The target is GTP cyclohydrolase III from a Thermoprotei archaeon: MPRITVIELYRYRYWTEKLGFDREWIIQSSQADLYSTLQKLFSKNDGLLIPLRYDYYLGLSNTISKRKHEEIFTAISTSTPVQVRMVSIAHEYPSTAQLLATYYLATSTKNFIYIEGKEDPTVVLHIDIDNITRLTYETSIYETYTLTMKFFTEVANIAYRYGGLAGYLGGDNIIAILPLNSYKKFIDSLPDYVKIGIGISYKPRKAMELATKALDEIRRERKKRFIEYRDVSSIQE

The starting design is a 76-residue minibinder: MSESAEYELLVAVLLMIAMADSASGMNEYERELKDQLTEEEKEELKKIGRKVMSGKEEEITEEEEEFLDRLAERFQ

Structure prediction before any mutation:
């Protein structure tokens, strides 16, 4: 099962409102610094982080022990101006793990929740929109930015339908985290003009690396719509 | 995972999907669970979910707990 770890910056809006009316550039700078810190904390432990909002982050944290999650929680808590809450859940469907994390954040008074569960290999997709770079020169930077945001929303909704989650990486790149039992259905639901690198590993960081390797190969060869790499040849679907 | 943990997670999913206002916030698994609920079961889940989400879980009655147990058994 994928392990999803949600990080909440508790009452972050209350804190940001104390910064005065000139606060927006401070918030933007602080969010960039925090995201850098959080991503490094997850990556050091072979995890993968996705920013959702200014006050919520979502990590794929398979193979990270409960003790290491506690260490990450403590490190984040010393790096933020607000109380941190963390919920870590393994579930067959990443989107349902996120739903369950929302439930525990709404109903529990604990700052750290870790629910034991069987952890299986992770599926990470690196998704690129074919022709977006060329289209930029035929239209404009801003128009292709809005098209990318619209496409991301569509991909995120399709990912959620099949029990997955998507993150926007900037530019024309999207990542998706899908269940082993549905990632092929997700791919089949995407338009033919997208290129998809697929990485499968017990370690989320390694799965992302394999997905990027696969996508780079597709960009070079321009003959395949998707390529899949695994670092575990005995993975059962 | 223990049967108790599996029960707690399933009940949490059922409460959350019953309180959802639209299908756009549900995946295929969640929609299949919700589609197997009667309108009366959905309304009872919403009632219980409102108690839990407002910090009133201690107000959950024995009858409501028995209802949740019967639902969890159906989907195991």
């Amino acid at each position: 099962m994928p392990r999803i770890t949600v990080i909440e910056l508790y009452r972050y809006r209350y804190w940001t409102e104390k910064l005065g009316f000139d606060r927006e550039w401070i918030i933007q700078s602080s969010q960039a610094d925090l995201y850098s810190t959080l991503q490094k904390l997850f990556s050091k432990n072979d995890g993968l982080l996705i920013p959702l909002r200014y006050d919520y982050y979502l990590g794929l944290s398979n193979t990270i022990s409960k003790r290491k999650h506690e260490e990450i929680f403590t490190a984040i808590s010393t790096s933020t101006p607000v109380q941190v809450r963390m919920v870590s859940i393994a579930h067959e469907y990443p989107s349902t793990a996120q739903l369950l994390a929302t439930y525990y954040l709404a109903t529990s008074t604990k700052n750290f929740i870790y629910i034991e569960g069987k952890e299986d290999p992770t599926v990470v997709l690196h998704i690129d929109i074919d022709n977006i770079t060329r289209l930029t020169y035929e239209t404009s930077i801003y128009e292709t930015y809005t098209l990318t945001m619209k496409f991301f929303t569509e991909v995120a909704n399709i990912a959620y339908r099949y029990g997955g989650l998507a993150g926007y990486l900037g530019g024309d790149n999207i990542i998706a985290i899908l269940p082993l039992n549905s990632y092929k259905k997700f791919i089949d639901s995407l338009p033919d003009y997208v290129k998809i690198g697929i990485g499968i590993s017990y370690k989320p960081r390694k799965a992302m690396e394999l997905a990027t390797k696969a996508l780079d190969e597709i960009r070079r060869e321009r003959k395949k719509r998707f390529i899949e790499y695994r670092d575990v040849s005995s993975i059962q679907e | 995972m223990s049967e108790s943990a599996e029960y707690e997670l399933l009940v949490a999913v059922l409460l959350m999907i019953a309180m959802a206002d639209s299908a756009s916030g549900m995946n295929e698994y969640e929609r299949e669970l919700k589609d197997q609920l009667t309108e009366e079961e959905k309304e009872e889940l919403k009632k219980i979910g409102r108690k839990v989400m407002s910090g009133k879980e201690e107000e959950i009655t024995e009858e409501e707990e028995e209802f949740l147990d019967r639902l969890a058994e159906r989907f195991q």

The site centres on a helical stretch of the target. Binder L9, A12, V13 and M16, on helix 1, cover target L99, L100, T102, Y103, Y104 and the strand residue I115. From helix 3, binder V52 and M53 reach target Y103, A106 and T107. At the more polar end, binder G25, N27, E28 and E30, in a loop and helix 2, make hydrogen bonds with target S95, T96, Y160 and R161, while binder Y29 lies against target H91 and Y93.

All structures and binding effects here are computed, not measured. Each variant is made from, and compared with, the best design so far, called the parent.

Problem: What does N27Q+E28L do where the binder's loop enters helix 2?

Solution: Predicted affinity falls sharply, and the parent stays. Binder N27 normally hydrogen-bonds to target S95 and T96, while E28 rests against target R161 and Y162 and pairs its backbone with that of R161. The variant cannot be placed reliably. A longer amide may miss the hydrogen bonds, though either edit could be responsible.

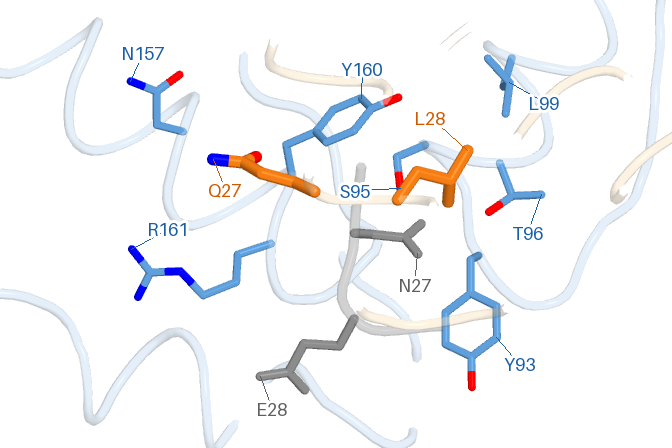
N27Q+E28L overlaid on the parent's pose, with old side chains gray, new ones orange, and target residues including S95, T96 and R161 blue. Here and below, any dashes link polar atoms that lie close in one sampled model; the description keeps to bonds found in a majority of the models.

Problem: How does M16R+E30S+V52A+M53R, spanning helices 1 to 3, fare?

Solution: It is predicted to be severely damaging and is dropped. In the parent, M16 covers target L99, T102 and Y103, E30 hydrogen-bonds to target T96, and V52 and M53 cover target Y103, A106 and T107. No dependable complex emerges, plausibly because charges enter nonpolar contacts while other side chains shrink.

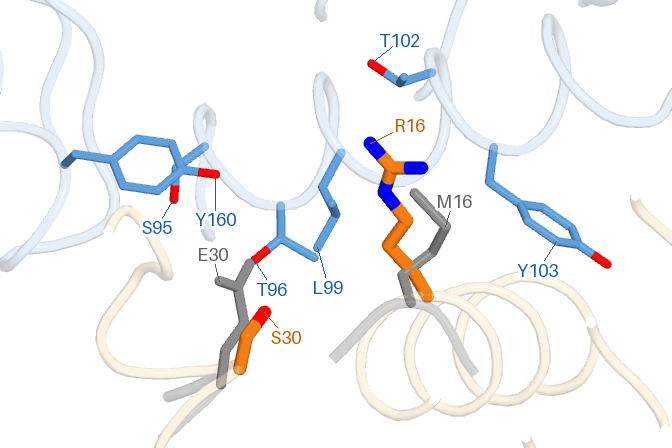
M16R and E30S near target T96, L99, T102 and Y103.

Problem: What follows from L9M+A12G on helix 1?

Solution: The pair is predicted to be tolerated, but brings no clear gain and is not kept. Flexible, nonpolar methionine retains leucine's contacts with target L100, Y104 and I115. Glycine only grazes target Y103, where alanine sat firmly, but binder L15 now meets that ring and may compensate.

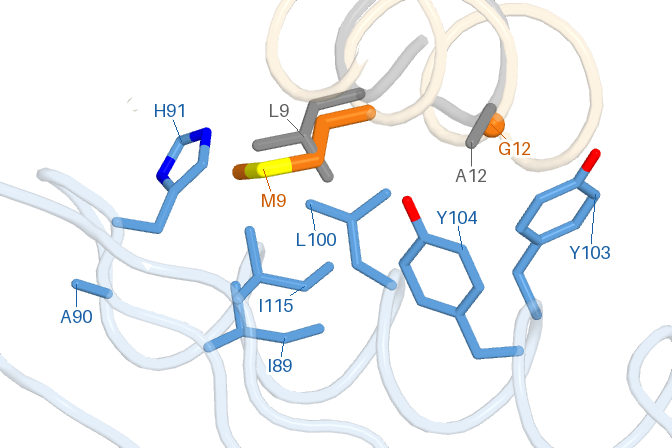
L9M+A12G beside target L100, Y103, Y104 and I115.

Problem: What happens with A12V+M16F on the same helix?

Solution: It is predicted to impair binding greatly and is discarded. V12 adds target L100 to its Y103 contact, but F16 keeps only target L99, losing T102 and Y103. Binder N27 and E28 also lose their packing against target R161. A rigid ring may be unable to follow the surface as methionine does, although the edits are not separated.

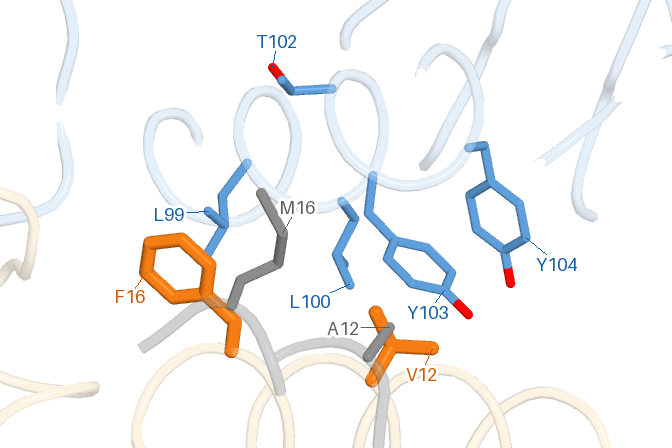
A12V+M16F with target L99, L100, T102 and Y103.

Problem: How does helix 1 respond to L9E+V13P?

Solution: Predicted affinity falls steeply, so the parent remains. Binder L9 and V13 both contact target L100 beforehand, and the variant has no trustworthy placement. Glutamate is costly to bury and proline interrupts helical hydrogen bonding, so either could explain the loss.

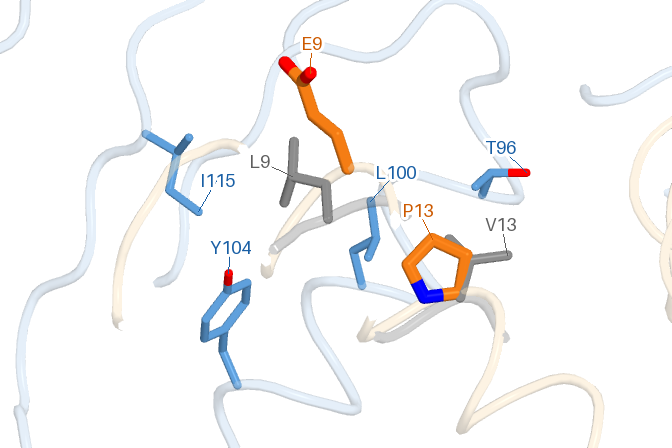
L9E+V13P superimposed on the parent's pose, near target L100, Y104 and I115.

Problem: What is the effect of L9F+A12R+L15F+V52I on helices 1 and 3?

Solution: The set is predicted to be highly damaging and is rejected. The original residues surround target L100, Y103 and Y104, with binder L15 only brushing Y103. Every replacement is larger, which suggests crowding, but the modelled arrangement is too uncertain to confirm it.

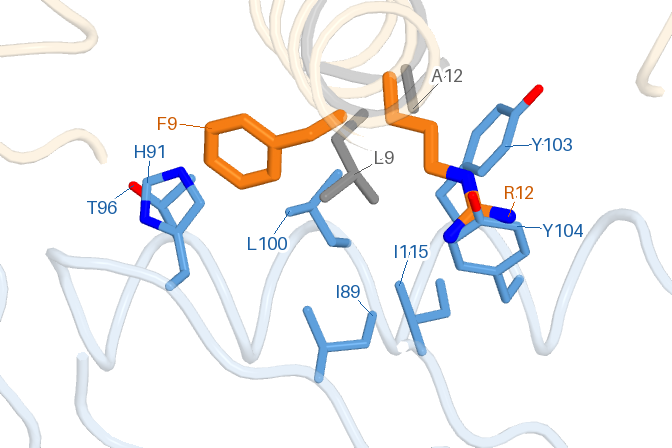
L9F and A12R laid onto the parent's pose, beside target L100, Y103 and Y104.

Problem: What comes of M1S+E28W, at the binder's N-terminus and on helix 2?

Solution: Predicted affinity falls, and neither edit is kept. Serine gives up binder M1's faint contacts with target A90, E116 and G117. W28 keeps the backbone bond to target R161 and the contact with Y162, but leans on target Y93 instead of R161. Removing a negative charge near that arginine may contribute.

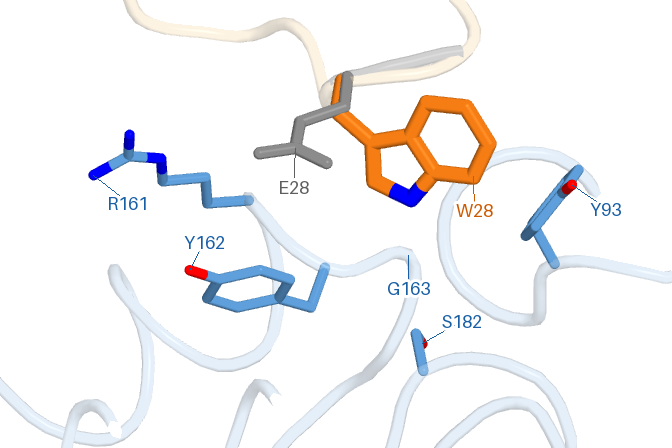
E28W among target Y93, R161 and Y162.

Problem: How does V13F+G25V, on helix 1 and the following loop, compare?

Solution: It is predicted to impair binding, and the parent stands. F13 meets target T96 instead of L100, and binder L9 loses L100 too. V25 lies against target Y160 without glycine's backbone hydrogen bond. The new contacts apparently do not repay those lost.

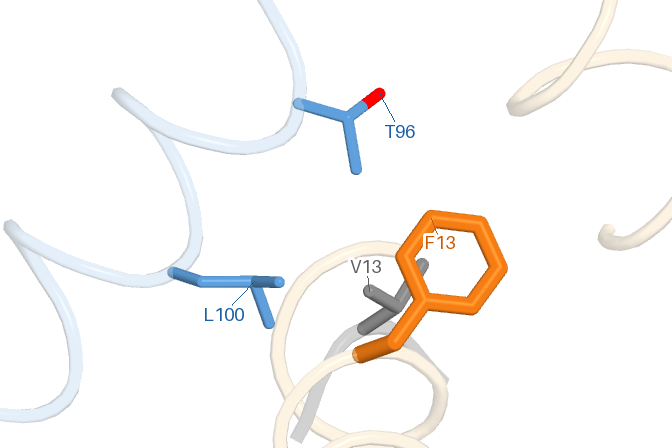
V13F beside target T96 and L100.

Problem: What does M16A+E30F do on helices 1 and 2?

Solution: Predicted affinity drops heavily, and the variant is set aside. No reliable complex is obtained. Alanine is probably too short to replace methionine across target L99, T102 and Y103, and phenylalanine's side chain cannot reproduce glutamate's hydrogen bond to target T96.

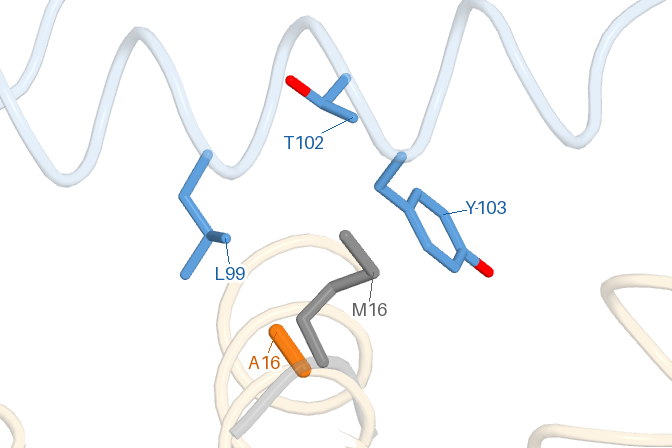
M16A overlaid on the parent's pose, with target L99, T102 and Y103.

Problem: What results from E8V+V13A+L15K+I17V along helix 1?

Solution: The combination is predicted to be very damaging and goes no further. Of the original residues only V13 is firmly engaged, against target L100; E8, L15 and I17 skim target Y104, Y103 and L99, respectively. The variant's position is unresolved. Less nonpolar bulk and a charge near Y103 may matter, but these light contacts do not fully explain so large a loss.

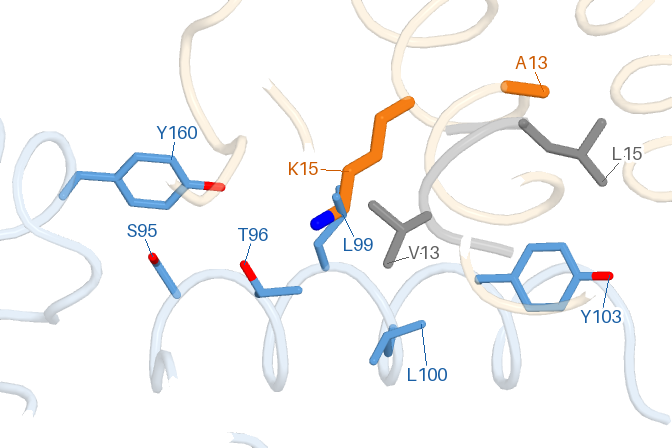
L15K and V13A on the parent's pose, near target L99, L100 and Y103.

Problem: How does L9F+N27D+Y29S+V52G, spread across the interface, perform?

Solution: It is predicted to impair binding severely and is not adopted. The binder sits differently, with F9 adding target I89 to leucine's contacts. D27 loses the hydrogen bonds to target S95 and T96, S29 leaves target H91 and Y93, and G52 gives up target Y103 and T107. Extra packing in one place seems unable to offset such widespread losses.

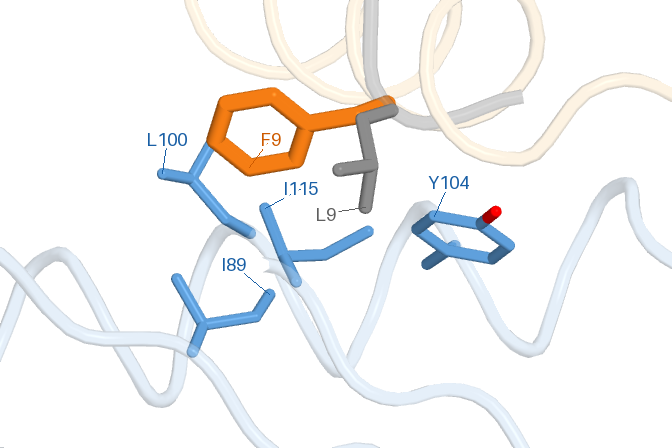
L9F with target I89, L100, Y104 and I115, the parent laid onto the new pose.

Problem: What happens with A5I+M53F on helices 1 and 3?

Solution: Predicted affinity rises, and this variant becomes the parent. Where M53 contacts target A106, F53 spans Y103, A106 and T107. I5 lightly reaches target I115, which alanine does not, and binder Y29 gains target T96. The ring's broader coverage is a likely explanation, though neither edit is tested alone.

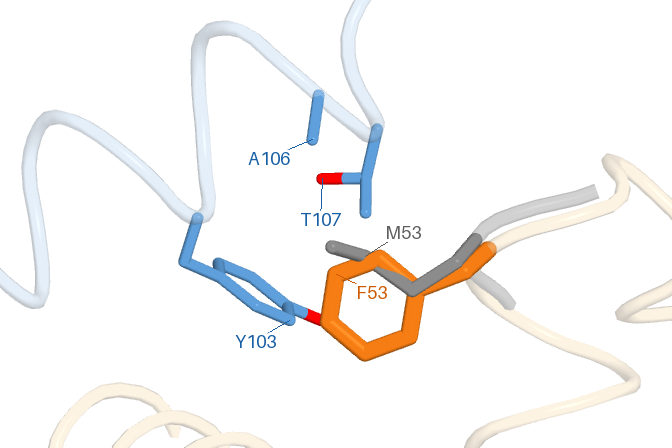
M53F beside target Y103, A106 and T107.

Problem: How does helix 2 respond to E28I+E30Q?

Solution: Predicted affinity falls a long way, and both glutamates stay. In the parent, E28 adjoins target R161 and Y162, while E30 hydrogen-bonds to target T96 and touches L99. The variant finds no convincing placement. Lost negative charge may matter, as may a branched isoleucine disturbing the backbone pairing with R161.

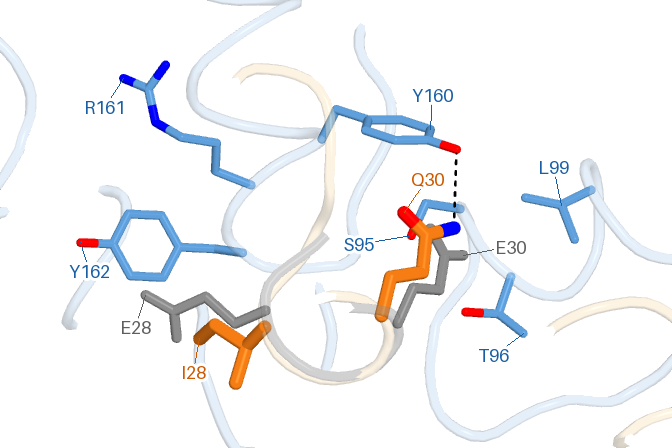
E28I+E30Q near target T96, L99, R161 and Y162.

Problem: What is the effect of A12Q+V52D, both facing target Y103?

Solution: The pair is predicted to be strongly damaging and is dropped. Q12 keeps the Y103 contact and hydrogen-bonds to target Y104, while D52 trades packing against target Y103 and T107 for a hydrogen bond to Y103. Binder L9 loses target Y104, and binder M16 loses target T102. The new bonds probably cannot pay for disturbed packing and for stripping water from polar groups.

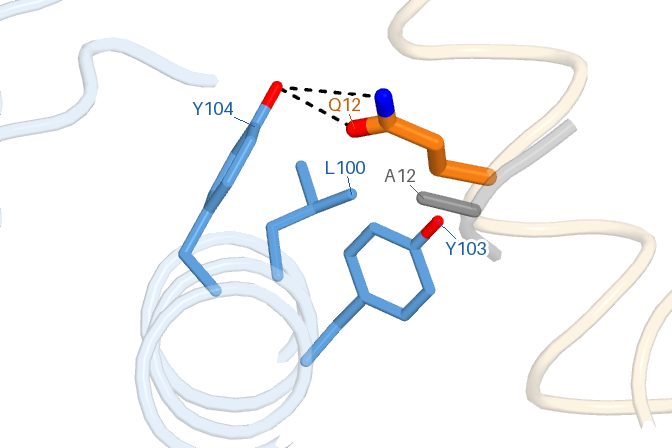
A12Q with target L100, Y103 and Y104.

Problem: What comes of S4E+L15I+E32S+V52L, across helices 1 to 3?

Solution: It is predicted to be advantageous, and all four edits pass into the new parent. I15 settles against target Y103, which L15 only brushes, and L52 keeps Y103 while releasing target T107. Binder M1 gains contacts with the target's M1 and G117. Binder positions 4 and 32 make no lasting contact before or after. A closer fit around Y103 is plausible, but no single edit can be credited.

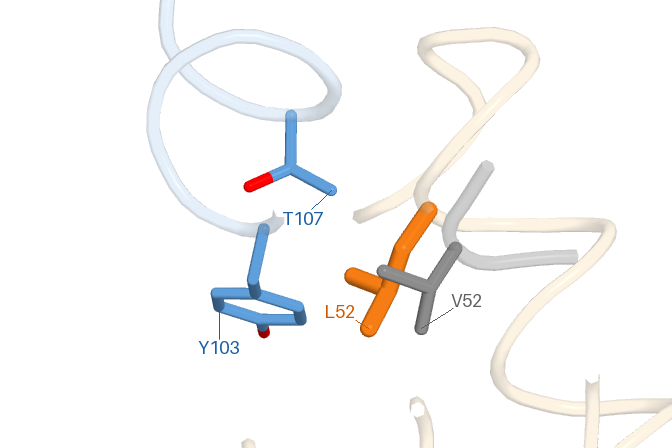
V52L beside target Y103 and T107.

Problem: What does V13T+A23S do on helix 1 and the adjoining loop?

Solution: Predicted affinity is essentially unchanged, so the parent is retained. Valine's firm contact with target L100 becomes threonine's light contact with target T96 and L100, and binder position 23 stays out of the interface. Threonine's valine-like shape may soften the cost of its hydroxyl.

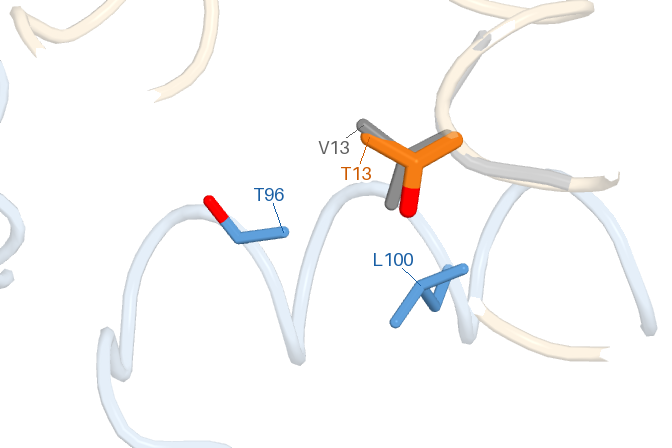
V13T near target T96 and L100.

Problem: And V13T+K56R, with its second edit in another loop?

Solution: This is also predicted to be tolerated, without replacing the parent. T13 again only skims target T96 and L100, and neither lysine nor arginine at binder position 56 steadily engages the target. The repeat suggests that position 13 accepts some polarity when its size is preserved.

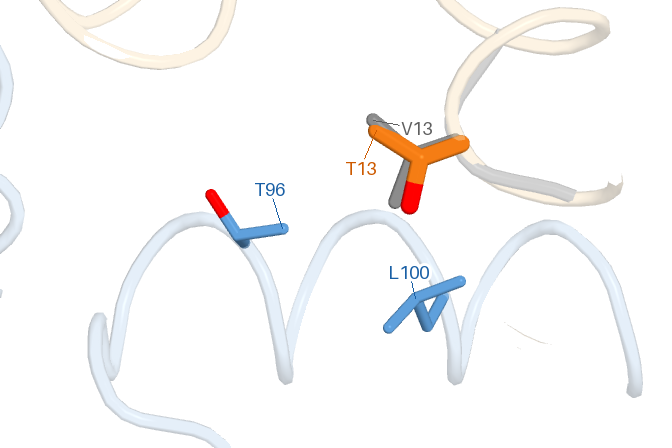
V13T with target T96 and L100.

Problem: How does L9V+G25W, on helix 1 and the following loop, fare?

Solution: It is predicted to impair binding and is not kept. The shorter V9 holds target L100 but loses Y104 and I115. G25 only grazes target Y160 in this parent, and tryptophan manages just glancing contacts with target N157 and Y160. Lost reach at position 9 is a plausible cause, though the loop may also need glycine's flexibility.

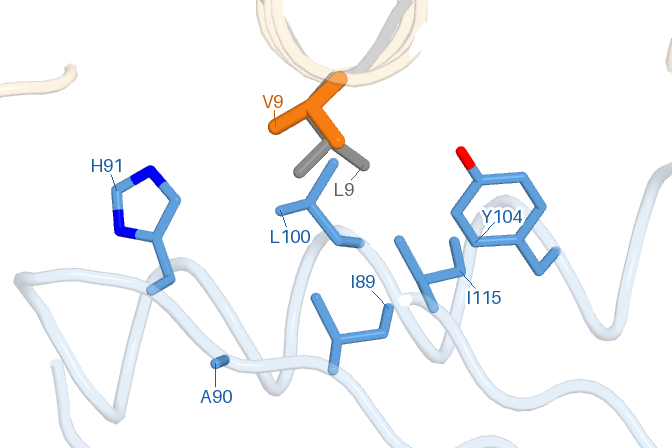
L9V facing target L100, Y104 and I115.

The best design overall carries S4E+A5I+L15I+E32S+V52L+M53F and is predicted to bind better than the start: MSEEIEYELLVAVLIMIAMADSASGMNEYERSLKDQLTEEEKEELKKIGRKLFSGKEEEITEEEEEFLDRLAERFQ

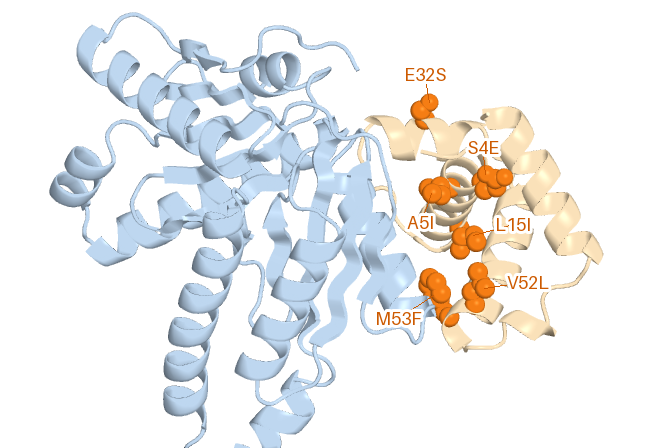
The final complex, with the target pale blue, the binder pale orange and side chains that differ from the start as orange spheres.

The predictions favor well-fitted nonpolar side chains around target Y103: on the binder, a small residue at 12, isoleucine at 15, methionine at 16, leucine at 52 and phenylalanine at 53. Binder position 9 suits leucine or methionine, bridging target L100, Y104 and I115, while position 13 accepts valine or threonine. At the polar end, they favor keeping binder N27 for hydrogen bonds to target S95 and T96, E30 for its bond to T96, E28 beside target R161, Y29 against target H91 and Y93, and glycine at 25.

They disfavor charges in the nonpolar patch, proline in helix 1, extra bulk at binder positions 12 and 13, much shorter side chains at 16 and 52, and new hydrogen bonds bought at the expense of packing. Because every variant combines edits, these preferences for individual positions remain inferences.